# Changing an antibody Fv against ThiS, mutant by mutant

The target is the sulfur carrier protein ThiS from Bacillales: MNLIINSDEVLVDDAVSTVADLLSYFELDQKVAIVELNRVILEKSKHADARLANGDVVEIVHFVGGG

The starting antibody Fv, numbered sequentially along each chain: VH: QVQLVQSGAEVKKPGSSVKVSCKASGGSFIPFNYSWVRQAPGQGLEWMGGIDPNRGTTNYAQKFQGRVTITADESTSTAYMELSSLRSEDTAVYYCARRPIIYIPGLNAFDVWGQGTLVTVSS VL: AIRMTQSPSSVSASVGDRVTITCRASQGISIDLAWYQQKPGRAPKLLISTASSLQSGVPSRFSGGGSGRGFTLTISSLQLEDFATYYCQQNYSTPLTFGQGTKVEIK

Folding the sequences together gives this model.
Amino acid sequence: MNLIINSDEVLVDDAVSTVADLLSYFELDQKVAIVELNRVILEKSKHADARLANGDVVEIVHFVGGG
Amino acid sequence: QVQLVQSGAEVKKPGSSVKVSCKASGGSFIPFNYSWVRQAPGQGLEWMGGIDPNRGTTNYAQKFQGRVTITADESTSTAYMELSSLRSEDTAVYYCARRPIIYIPGLNAFDVWGQGTLVTVSS
Amino acid sequence: AIRMTQSPSSVSASVGDRVTITCRASQGISIDLAWYQQKPGRAPKLLISTASSLQSGVPSRFSGGGSGRGFTLTISSLQLEDFATYYCQQNYSTPLTFGQGTKVEIK
């Protein structure tokens, strides 16, 4: 599957099917991350149900703060 | 736990080559850049180059262009650095380190480092 | 290549002191600066990415700031485990470059 992630074209493993899978792929599932899928900010509760399609546009921001 | 485990220390003669391995375990391999950074005794850190296994692309510091070759083997989750035409000033600890292949605000840095590999070049 | 200059080169300090290390780039690098801690015989450890983003598991007494060409690392209350050498590093463009290091020593 080809995605556009933070303005880069990236080929991800076919096992990556949801936003939650994508976060795990980049090892972000244990970190605080904000995800925008096709210009819609997704609540964390929706990451597991948000399915990815070829050509989807994803913006990921990671916050590391005071603990 | 993500780990980068490097091959052991080496003693080399001037003019020879060395190849250091860096095996990634406990995490993904492909979505990260693997770079090599060296540190001569009592000196600072020097970036040598890196590889993006996802795209199969390399980038080298000009100082090492023509002497360094960085490769990756996806099937073993291992990056390699080969340095040729060794000289005494190449005596250093060689680290591998990883960063995401994409710019992620808050994560644009080398977050995991190998333990280092001492390469000693002496006659 | 983007030259990174740290100051001071060393500092002698006591437990509980506030320590500030500066890093200056030879050209603008936005916020693409990281700070690493290194103890003798050990690999560098990431403290801060993108100028001010504290890495998970790093104590909150560490903070970073700056943008463009000037950056700081601050340790608000120095602990015994903080005696080490600190490096800044730009991630803006290749070749990636490090500052020369700042050694924080016990007084």
């Amino acid at each position: 599957m080809n995605l556009i992630i933070n303005s880069d074209e990236v080929l991800v493993d076919d096992a990556v099917s949801t936003v939650a899978d994508l976060l795990s792929y980049f090892e972000l599932d244990q970190k605080v991350a904000i995800v925008e899928l096709n210009r819609v900010i997704l609540e964390k509760s929706k990451h597991a149900d948000a399915r990815l399609a070829n050509g989807d546009v994803v913006e990921i921001v990671h916050f590391v703060g005071g603990g | 736990q993500v780990q980068l485990v490097q091959s052991g220390a080496e003693v080399k003669k001037p003019g020879s080559s060395v190849k250091v391995s860096c095996k990634a375990s406990g995490g993904s391999f492909i979505p990260f850049n693997y770079s090599w950074v060296r540190q001569a005794p009592g000196q600072g850190l020097e970036w040598m180059g890196g590889i993006d296994p996802n795209r199969g692309t390399t980038n080298y510091a000009q100082k090492f262009q023509g002497r360094v070759t960085i490769t990756a083997d996806e099937s073993t989750s291992t990056a390699y650095m080969e340095l040729s035409s060794l000289r005494s000033e190449d005596t250093a600890v060689y680290y591998c380190a990883r960063r995401p292949i994409i710019y992620i605000p808050g994560l644009n840095a080398f977050d995991v480092w190998g333990q280092g590999t001492l390469v000693t070049v002496s006659s | 290549a983007i030259r990174m200059t740290q100051s001071p080169s060393s500092v002698s300090a006591s437990v509980g002191d506030r320590v500030t290390i500066t890093c200056r780039a030879s050209q603008g690098i936005s916020i693409d600066l990281a700070w690493y801690q290194q103890k003798p015989g050990r690999a560098p450890k990431l403290l801060i990415s993108t100028a001010s983003s504290l890495q998970s598991g790093v104590p909150s007494r560490f903070s970073g700031g700056g943008s463009g060409r000037g950056f700081t690392l601050t340790i608000s209350s120095l602990q015994l485990e903080d005696f080490a050498t600190y490096y800044c590093q730009q991630n803006y463009s290749t070749p990636l470059t490090f500052g020369q290091g700042t050694k924080v020593e016990i007084k």

Every structure and every shift in binding described here comes from computation, and none has been measured.

## Mutant 1

The change is heavy-chain S to F at position 28, in CDR-H1. The starting design cannot be placed reliably on the target, so the partners of S28 are unknown.

The mutant is predicted to bind more tightly and becomes the best design so far. F28 rests against Y25, in a helix of the target. A phenyl ring offers tyrosine a broad nonpolar surface that serine lacks, which probably helps anchor the loop.

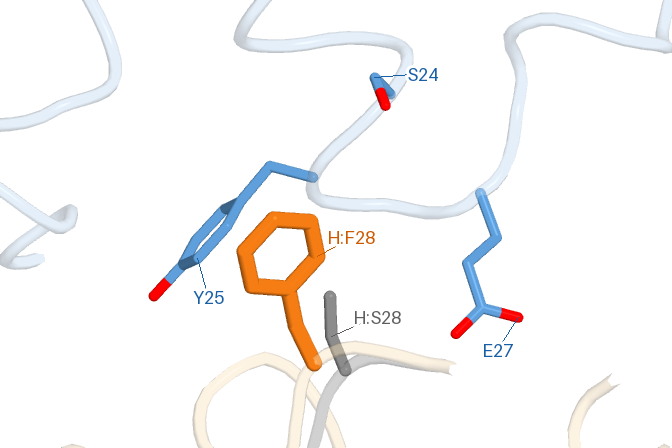
Heavy-chain S to F at position 28, with the old side chain in gray, the new one in orange, and target S24, Y25 and E27 in blue. Dashes in these pictures mark polar contacts in a single prediction; the text counts only contacts that most of the models share.

## Mutant 2

Three heavy-chain changes fall in CDR-H3: Y to R at position 103, I to E at position 104 and L to Y at position 107. The backbone of Y103 hydrogen-bonds to target N6, I104 grazes target N6, L28, I60 and H62, and L107 lies against target K31 and H62.

This mutant underperforms the best design so far by a wide margin in silico and is dropped. It has no dependable placement on the target. Putting charges beside a partly nonpolar patch may be costly, but the three changes cannot be judged separately.

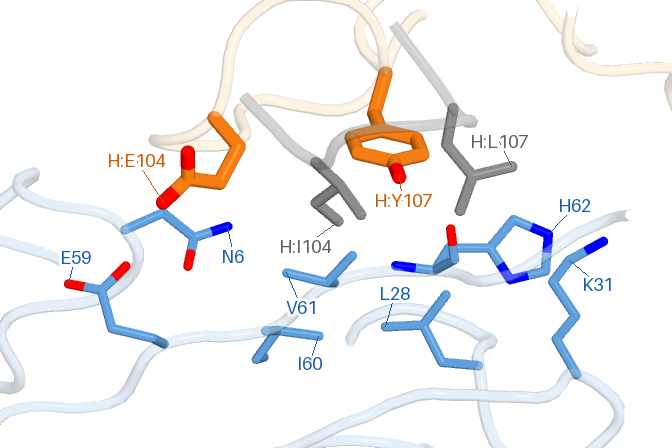
Heavy-chain L to Y at position 107 and I to E at position 104, overlaid on the earlier design's pose near target L28, K31, I60 and H62.

## Mutant 3

Heavy-chain F to L at position 28 and P to L at position 31, both in CDR-H1, accompany light-chain L to Y at position 54, in CDR-L2. F28 sits against target Y25, P31 meets target Y25 and F26, and light-chain L54 just brushes target V64.

Binding is predicted to be far weaker, and none of the changes is kept. The modelled complex is too uncertain to show new contacts. Losing the ring at 28 or crowding the target helix at 31 could each contribute.

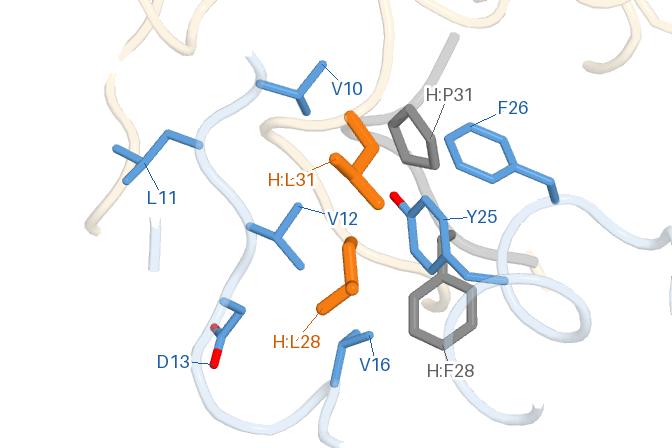
Heavy-chain P to L at position 31 and F to L at position 28, with target residues including D13, Y25 and F26.

## Mutant 4

Heavy-chain P to Y at position 31 is tried alone. The compact proline nestles against target Y25 and F26.

The mutant is predicted to bind more weakly, so P31 stays. Where the antibody sits is again unclear. Tyrosine might seem a natural partner for two aromatic residues, but there may be room here only for a small side chain.

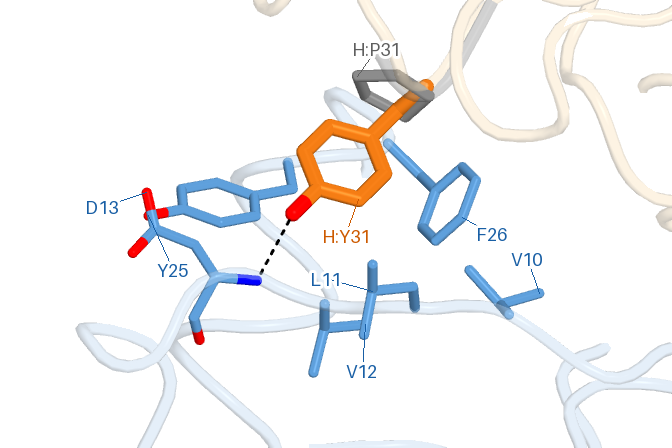
Heavy-chain P to Y at position 31, with target residues including V10, L11, Y25 and F26.

## Mutant 5

The change is light-chain N to D at position 91, in CDR-L3. N91 has no lasting contact with the target.

Predicted binding is about the same, and the change is not adopted. D91 finds no regular partner on the target either, so its negative charge probably lies too far from the interface to matter.

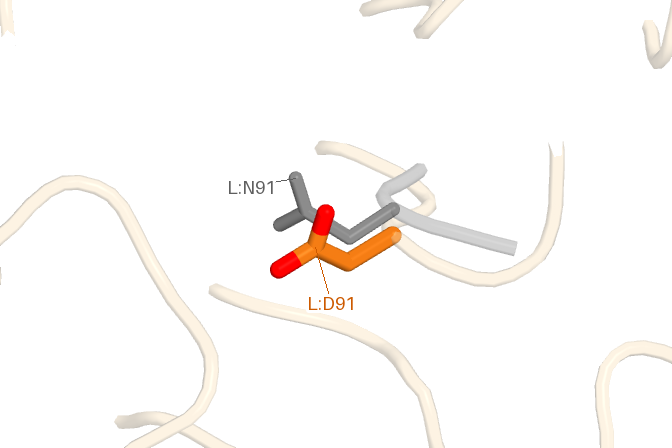
Light-chain N to D at position 91, with no target residue near enough to draw.

## Mutant 6

Next comes heavy-chain P to L at position 100, in CDR-H3. P100 does not consistently reach the target.

This mutant outperforms the best design so far in silico and takes its place. L100 lies against target F26, and heavy-chain I104 now settles onto target I60. Leucine probably supplies the reach needed for a hydrophobic contact with the ring, and removing proline may also let the loop sit more snugly.

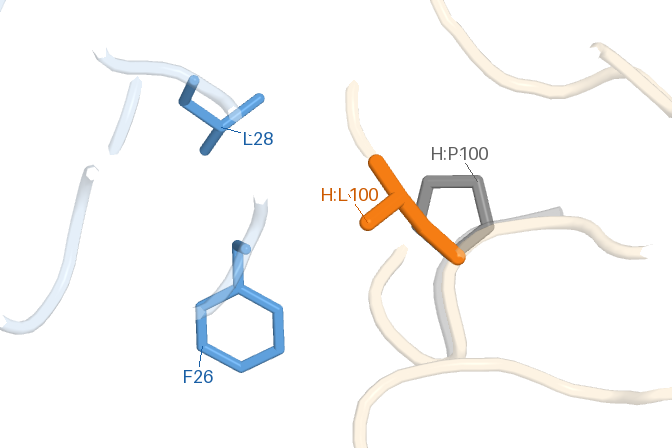
Heavy-chain P to L at position 100, beside target F26 and L28.

## Mutant 7

The heavy-chain changes are F to S at position 28, N to Q at position 54 in CDR-H2, and R to K at position 99 in CDR-H3. F28 leans on target Y25, N54 hydrogen-bonds to the backbone of target L11, and R99 has no persistent target partner.

The combination is predicted to bind more weakly and is set aside. S28 hydrogen-bonds to the backbone of target Y25 and, through its own backbone, to target E27. Q54 keeps the bond to target L11 and presses against target V10 and L11, while K99 stays unengaged. The new polar contacts may not repay the lost aromatic packing. That agrees with mutant 1, though the other changes could share the blame.

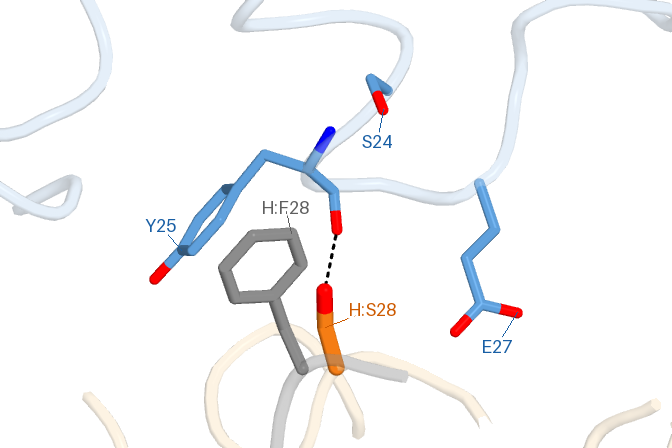
Heavy-chain F to S at position 28, near target S24, Y25 and E27.

## Mutant 8

The change is heavy-chain I to F at position 102, in CDR-H3. I102 spans target I5, on a strand, and target F26, on the helix.

The mutant underperforms in silico, and I102 is retained. F102 keeps both partners and adds target D8, V10 and I60, while heavy-chain F32 gains contact with target F26. These extra contacts do not explain the loss. Perhaps the rigid ring fits only with some strain.

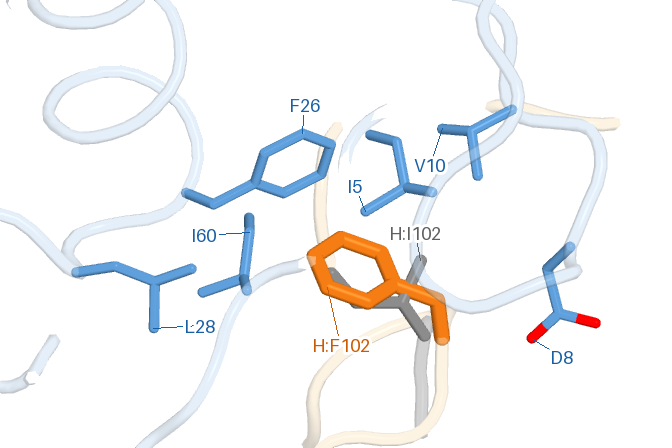
Heavy-chain I to F at position 102, among target I5, D8, V10, F26, L28 and I60.

## Mutant 9

Heavy-chain R to K at position 55 exchanges one positive side chain for another in CDR-H2. R55 hydrogen-bonds to the backbone of target E9.

The two designs perform about equally in silico, so R55 remains. K55 forms a salt bridge with target D8 in place of the old bond. One polar interaction seems to have been traded for another of similar worth.

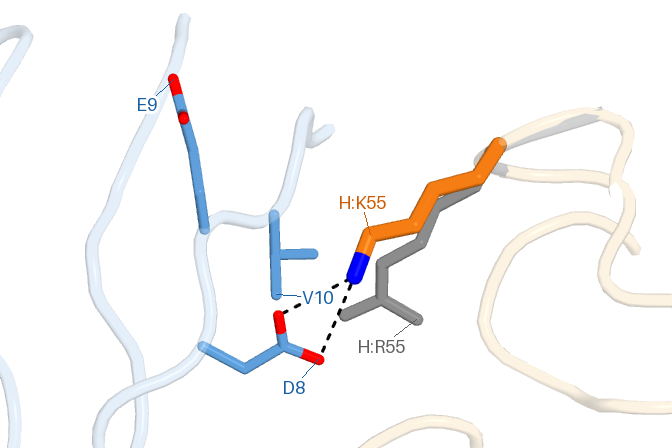
Heavy-chain R to K at position 55, alongside target D8, E9 and V10.

## Mutant 10

Here the change is heavy-chain L to M at position 100. L100 rests on target F26.

Weaker binding is predicted, and leucine stays. M100 touches target L28 as well as F26, so lost contact is not the cause. Methionine is more flexible and may pay more to be held still, whereas branched leucine may match the ring better.

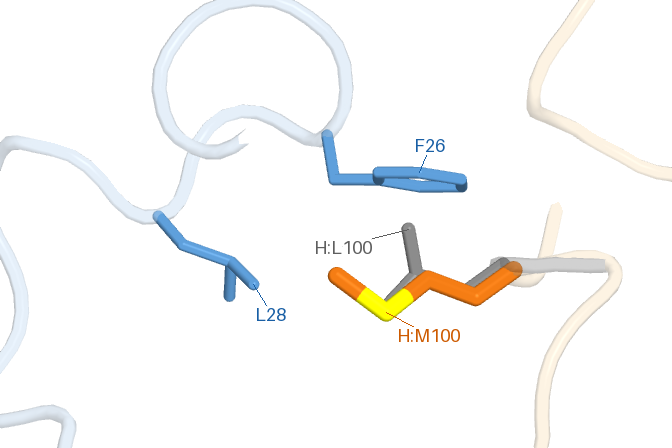
Heavy-chain L to M at position 100, beside target F26 and L28.

## Mutant 11

Heavy-chain I to F at position 104 and L to E at position 107 join light-chain L to Y at position 54. I104 sits against target L28, I60 and H62, and L107 against target K31 and H62. Light-chain L54 has no stable target contact in this design.

The mutant underperforms the best design so far in silico and is discarded. F104 keeps the old partners and extends to target V32 and V61. E107 still lies along target K31 and H62, adding a salt bridge to the first and a hydrogen bond to the second. Light-chain Y54 stays unengaged. The contacts alone do not account for the result. Crowding by the ring, or the cost of stripping water from glutamate, might outweigh the gains.

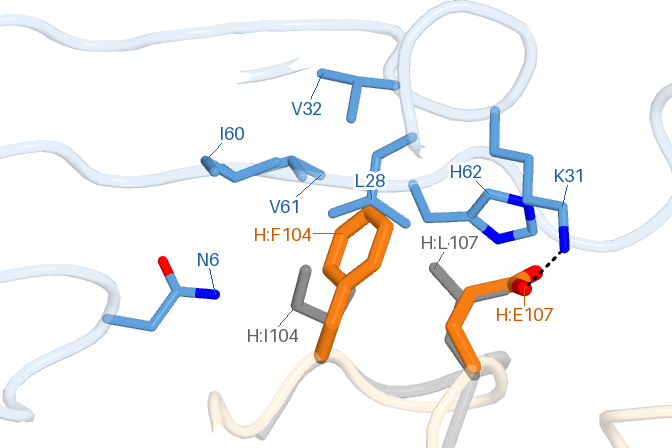
Heavy-chain I to F at position 104 and L to E at position 107, with target residues including L28, K31, V32, I60 and H62.

## Mutant 12

The change is heavy-chain Y to W at position 103. Y103 engages target N6 through a hydrogen bond from its own backbone.

This mutant is predicted to bind more weakly, so tyrosine is kept. W103 preserves the bond, and heavy-chain F28 picks up target S24. Nothing in these contacts explains the decline, though the larger ring might disturb the shape of CDR-H3.

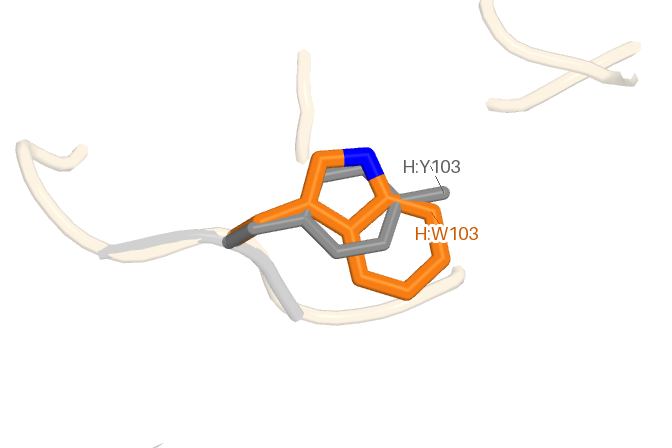
Heavy-chain Y to W at position 103, with no target residue close enough to be shown.

## Mutant 13

In CDR-H1, the change is heavy-chain F to I at position 32. F32 lies against E27, in a loop of the target.

The mutant underperforms heavily in silico and is rejected. No trustworthy arrangement of the complex emerges. The flat ring may both cover the nonpolar stem of the glutamate and brace the neighbouring antibody loops, roles that the shorter, branched isoleucine would fill poorly.

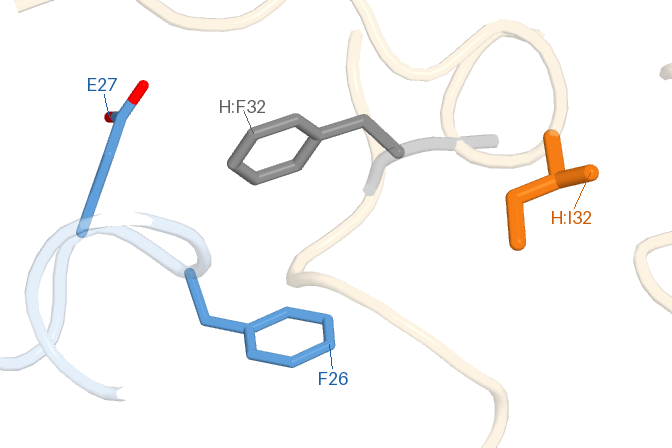
Heavy-chain F to I at position 32, superimposed on the earlier design's pose beside target F26 and E27.

## Mutant 14

Also in CDR-H1 is heavy-chain I to S at position 30. I30 makes only glancing contact with target Y25.

Tighter binding is predicted, making this the best design so far. S30 hydrogen-bonds to target Y25. The likely benefit is that a small polar residue with a partner replaces a hydrophobic one that was contributing little.

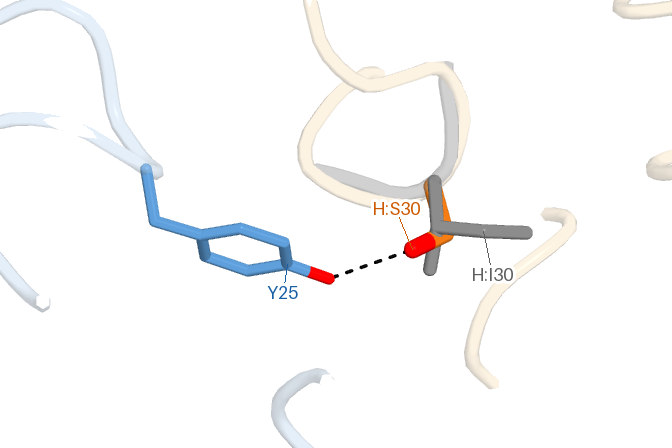
Heavy-chain I to S at position 30, next to target Y25.

## Mutant 15

The change is heavy-chain P to T at position 105, in CDR-H3. P105 skims target H62 and V64.

Computed binding is essentially unchanged, and the mutant is not carried forward. T105 only brushes target H62. This position seems to lie at the rim of the interface, where neither side chain adds much.

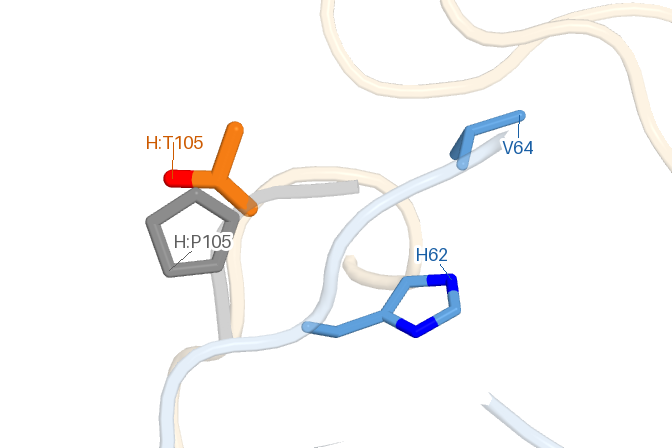
Heavy-chain P to T at position 105, near target H62 and V64.

## Mutant 16

CDR-H3 receives heavy-chain I to T at position 102, G to S at position 106 and L to V at position 107. I102 contacts target I5 and F26, G106 grazes target H62 and V64, and L107 rests on target K31 and H62.

The mutant is predicted to bind far more weakly, and all three changes are dropped. T102 turns to target D8, touching it and forming a hydrogen bond. S106 lightly meets target H62, and V107 shifts to target L28. Giving up the established packing at 102 and 107 is a plausible cause, although no single change is isolated.

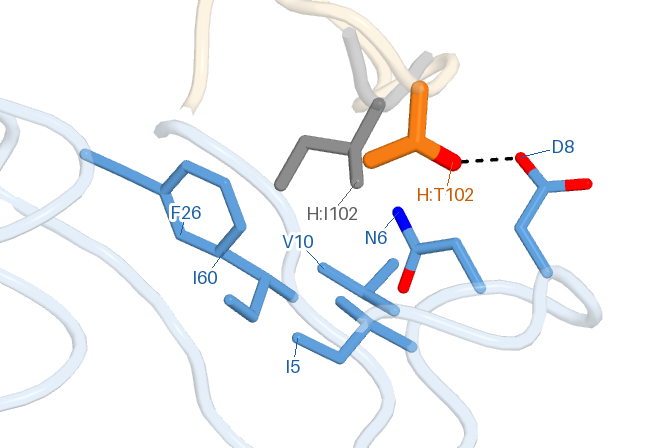
Heavy-chain I to T at position 102, with target residues including I5, D8 and F26.

## Mutant 17

The heavy-chain changes are G to K at position 26 and P to A at position 31, in CDR-H1, with P to T at position 105. G26 has no regular target partner, P31 sits against target Y25 and F26, and P105 skims target H62 and V64.

Together they outperform the best design so far in silico, and all three are kept. Heavy-chain K26 remains unengaged, A31 retains the contacts of proline, and T105 brushes target H62 and V64. Heavy-chain N54 loses its packing against target L11, so the contacts offer no clear reason for the gain. T105 alone was neutral, which hints at K26, A31 or a joint effect. The tolerance of alanine fits the idea that position 31 suits a small residue.

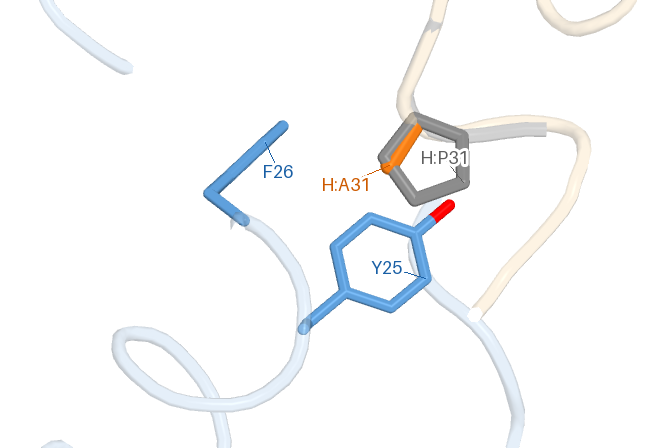
Heavy-chain P to A at position 31, beside target Y25 and F26.

## Mutant 18

The change is light-chain S to G at position 53, in CDR-L2. S53 only just reaches target V64.

The mutant is predicted to bind about as tightly as the best design so far, and S53 stays. G53 makes the same faint contact, suggesting that the serine side chain contributes little.

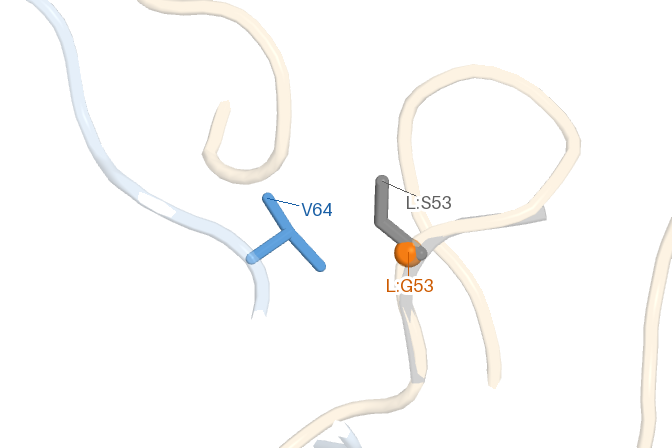
Light-chain S to G at position 53, near target V64.

## The resulting design

The best design overall is mutant 17: VH: QVQLVQSGAEVKKPGSSVKVSCKASKGFFSAFNYSWVRQAPGQGLEWMGGIDPNRGTTNYAQKFQGRVTITADESTSTAYMELSSLRSEDTAVYYCARRLIIYITGLNAFDVWGQGTLVTVSS VL: AIRMTQSPSSVSASVGDRVTITCRASQGISIDLAWYQQKPGRAPKLLISTASSLQSGVPSRFSGGGSGRGFTLTISSLQLEDFATYYCQQNYSTPLTFGQGTKVEIK

It is predicted to bind far more tightly than the starting design, and its interface is modelled with confidence. It carries only heavy-chain changes: G to K at position 26, S to F at position 28, I to S at position 30, P to A at position 31, P to L at position 100 and P to T at position 105.

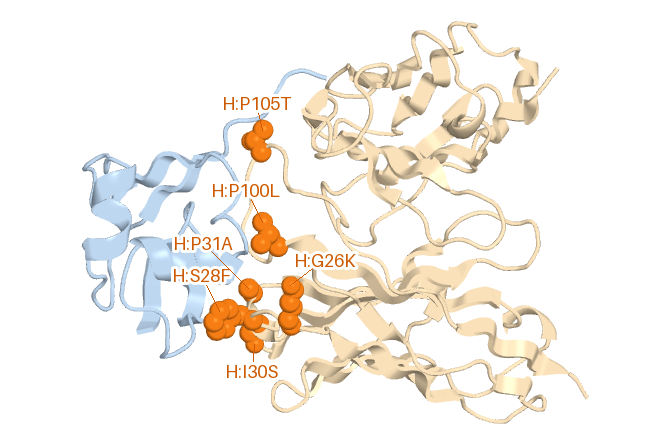
The whole final complex, with the target in pale blue, the antibody in pale orange, and side chains that differ from the start as orange spheres.

## What ThiS wants from a binder

The predictions favor a heavy-chain CDR-H1 that covers target Y25, F26 and E27. That means aromatic F28 against target Y25 and D13, a small residue at 31 against the helix, and aromatic F32 against target E27. Serine is preferred to isoleucine at 30, although its hydrogen bond is not among the final design's main contacts.

In heavy-chain CDR-H3, they favor branched aliphatic side chains: L100 and I101 on target F26, I102 on target I5 and F26, I104 on target L28, I60 and H62, and L107 on target K31 and H62. Polar links complete the modelled interface, with heavy-chain N54 bonding to the backbone of target L11, the heavy-chain Y103 backbone bonding to target N6, and heavy-chain R98 forming a salt bridge with target E27. The light-chain changes tried alone make little difference.

The predictions argue against bulk at heavy-chain 31, isoleucine at 32, methionine at 100, phenylalanine at 102 and tryptophan at 103. Polar or charged replacements for the aliphatic CDR-H3 residues also look unfavorable, though they were tried only in combinations. On this surface, a nonpolar side chain of the right size tends to fare better in silico than one that merely touches more residues.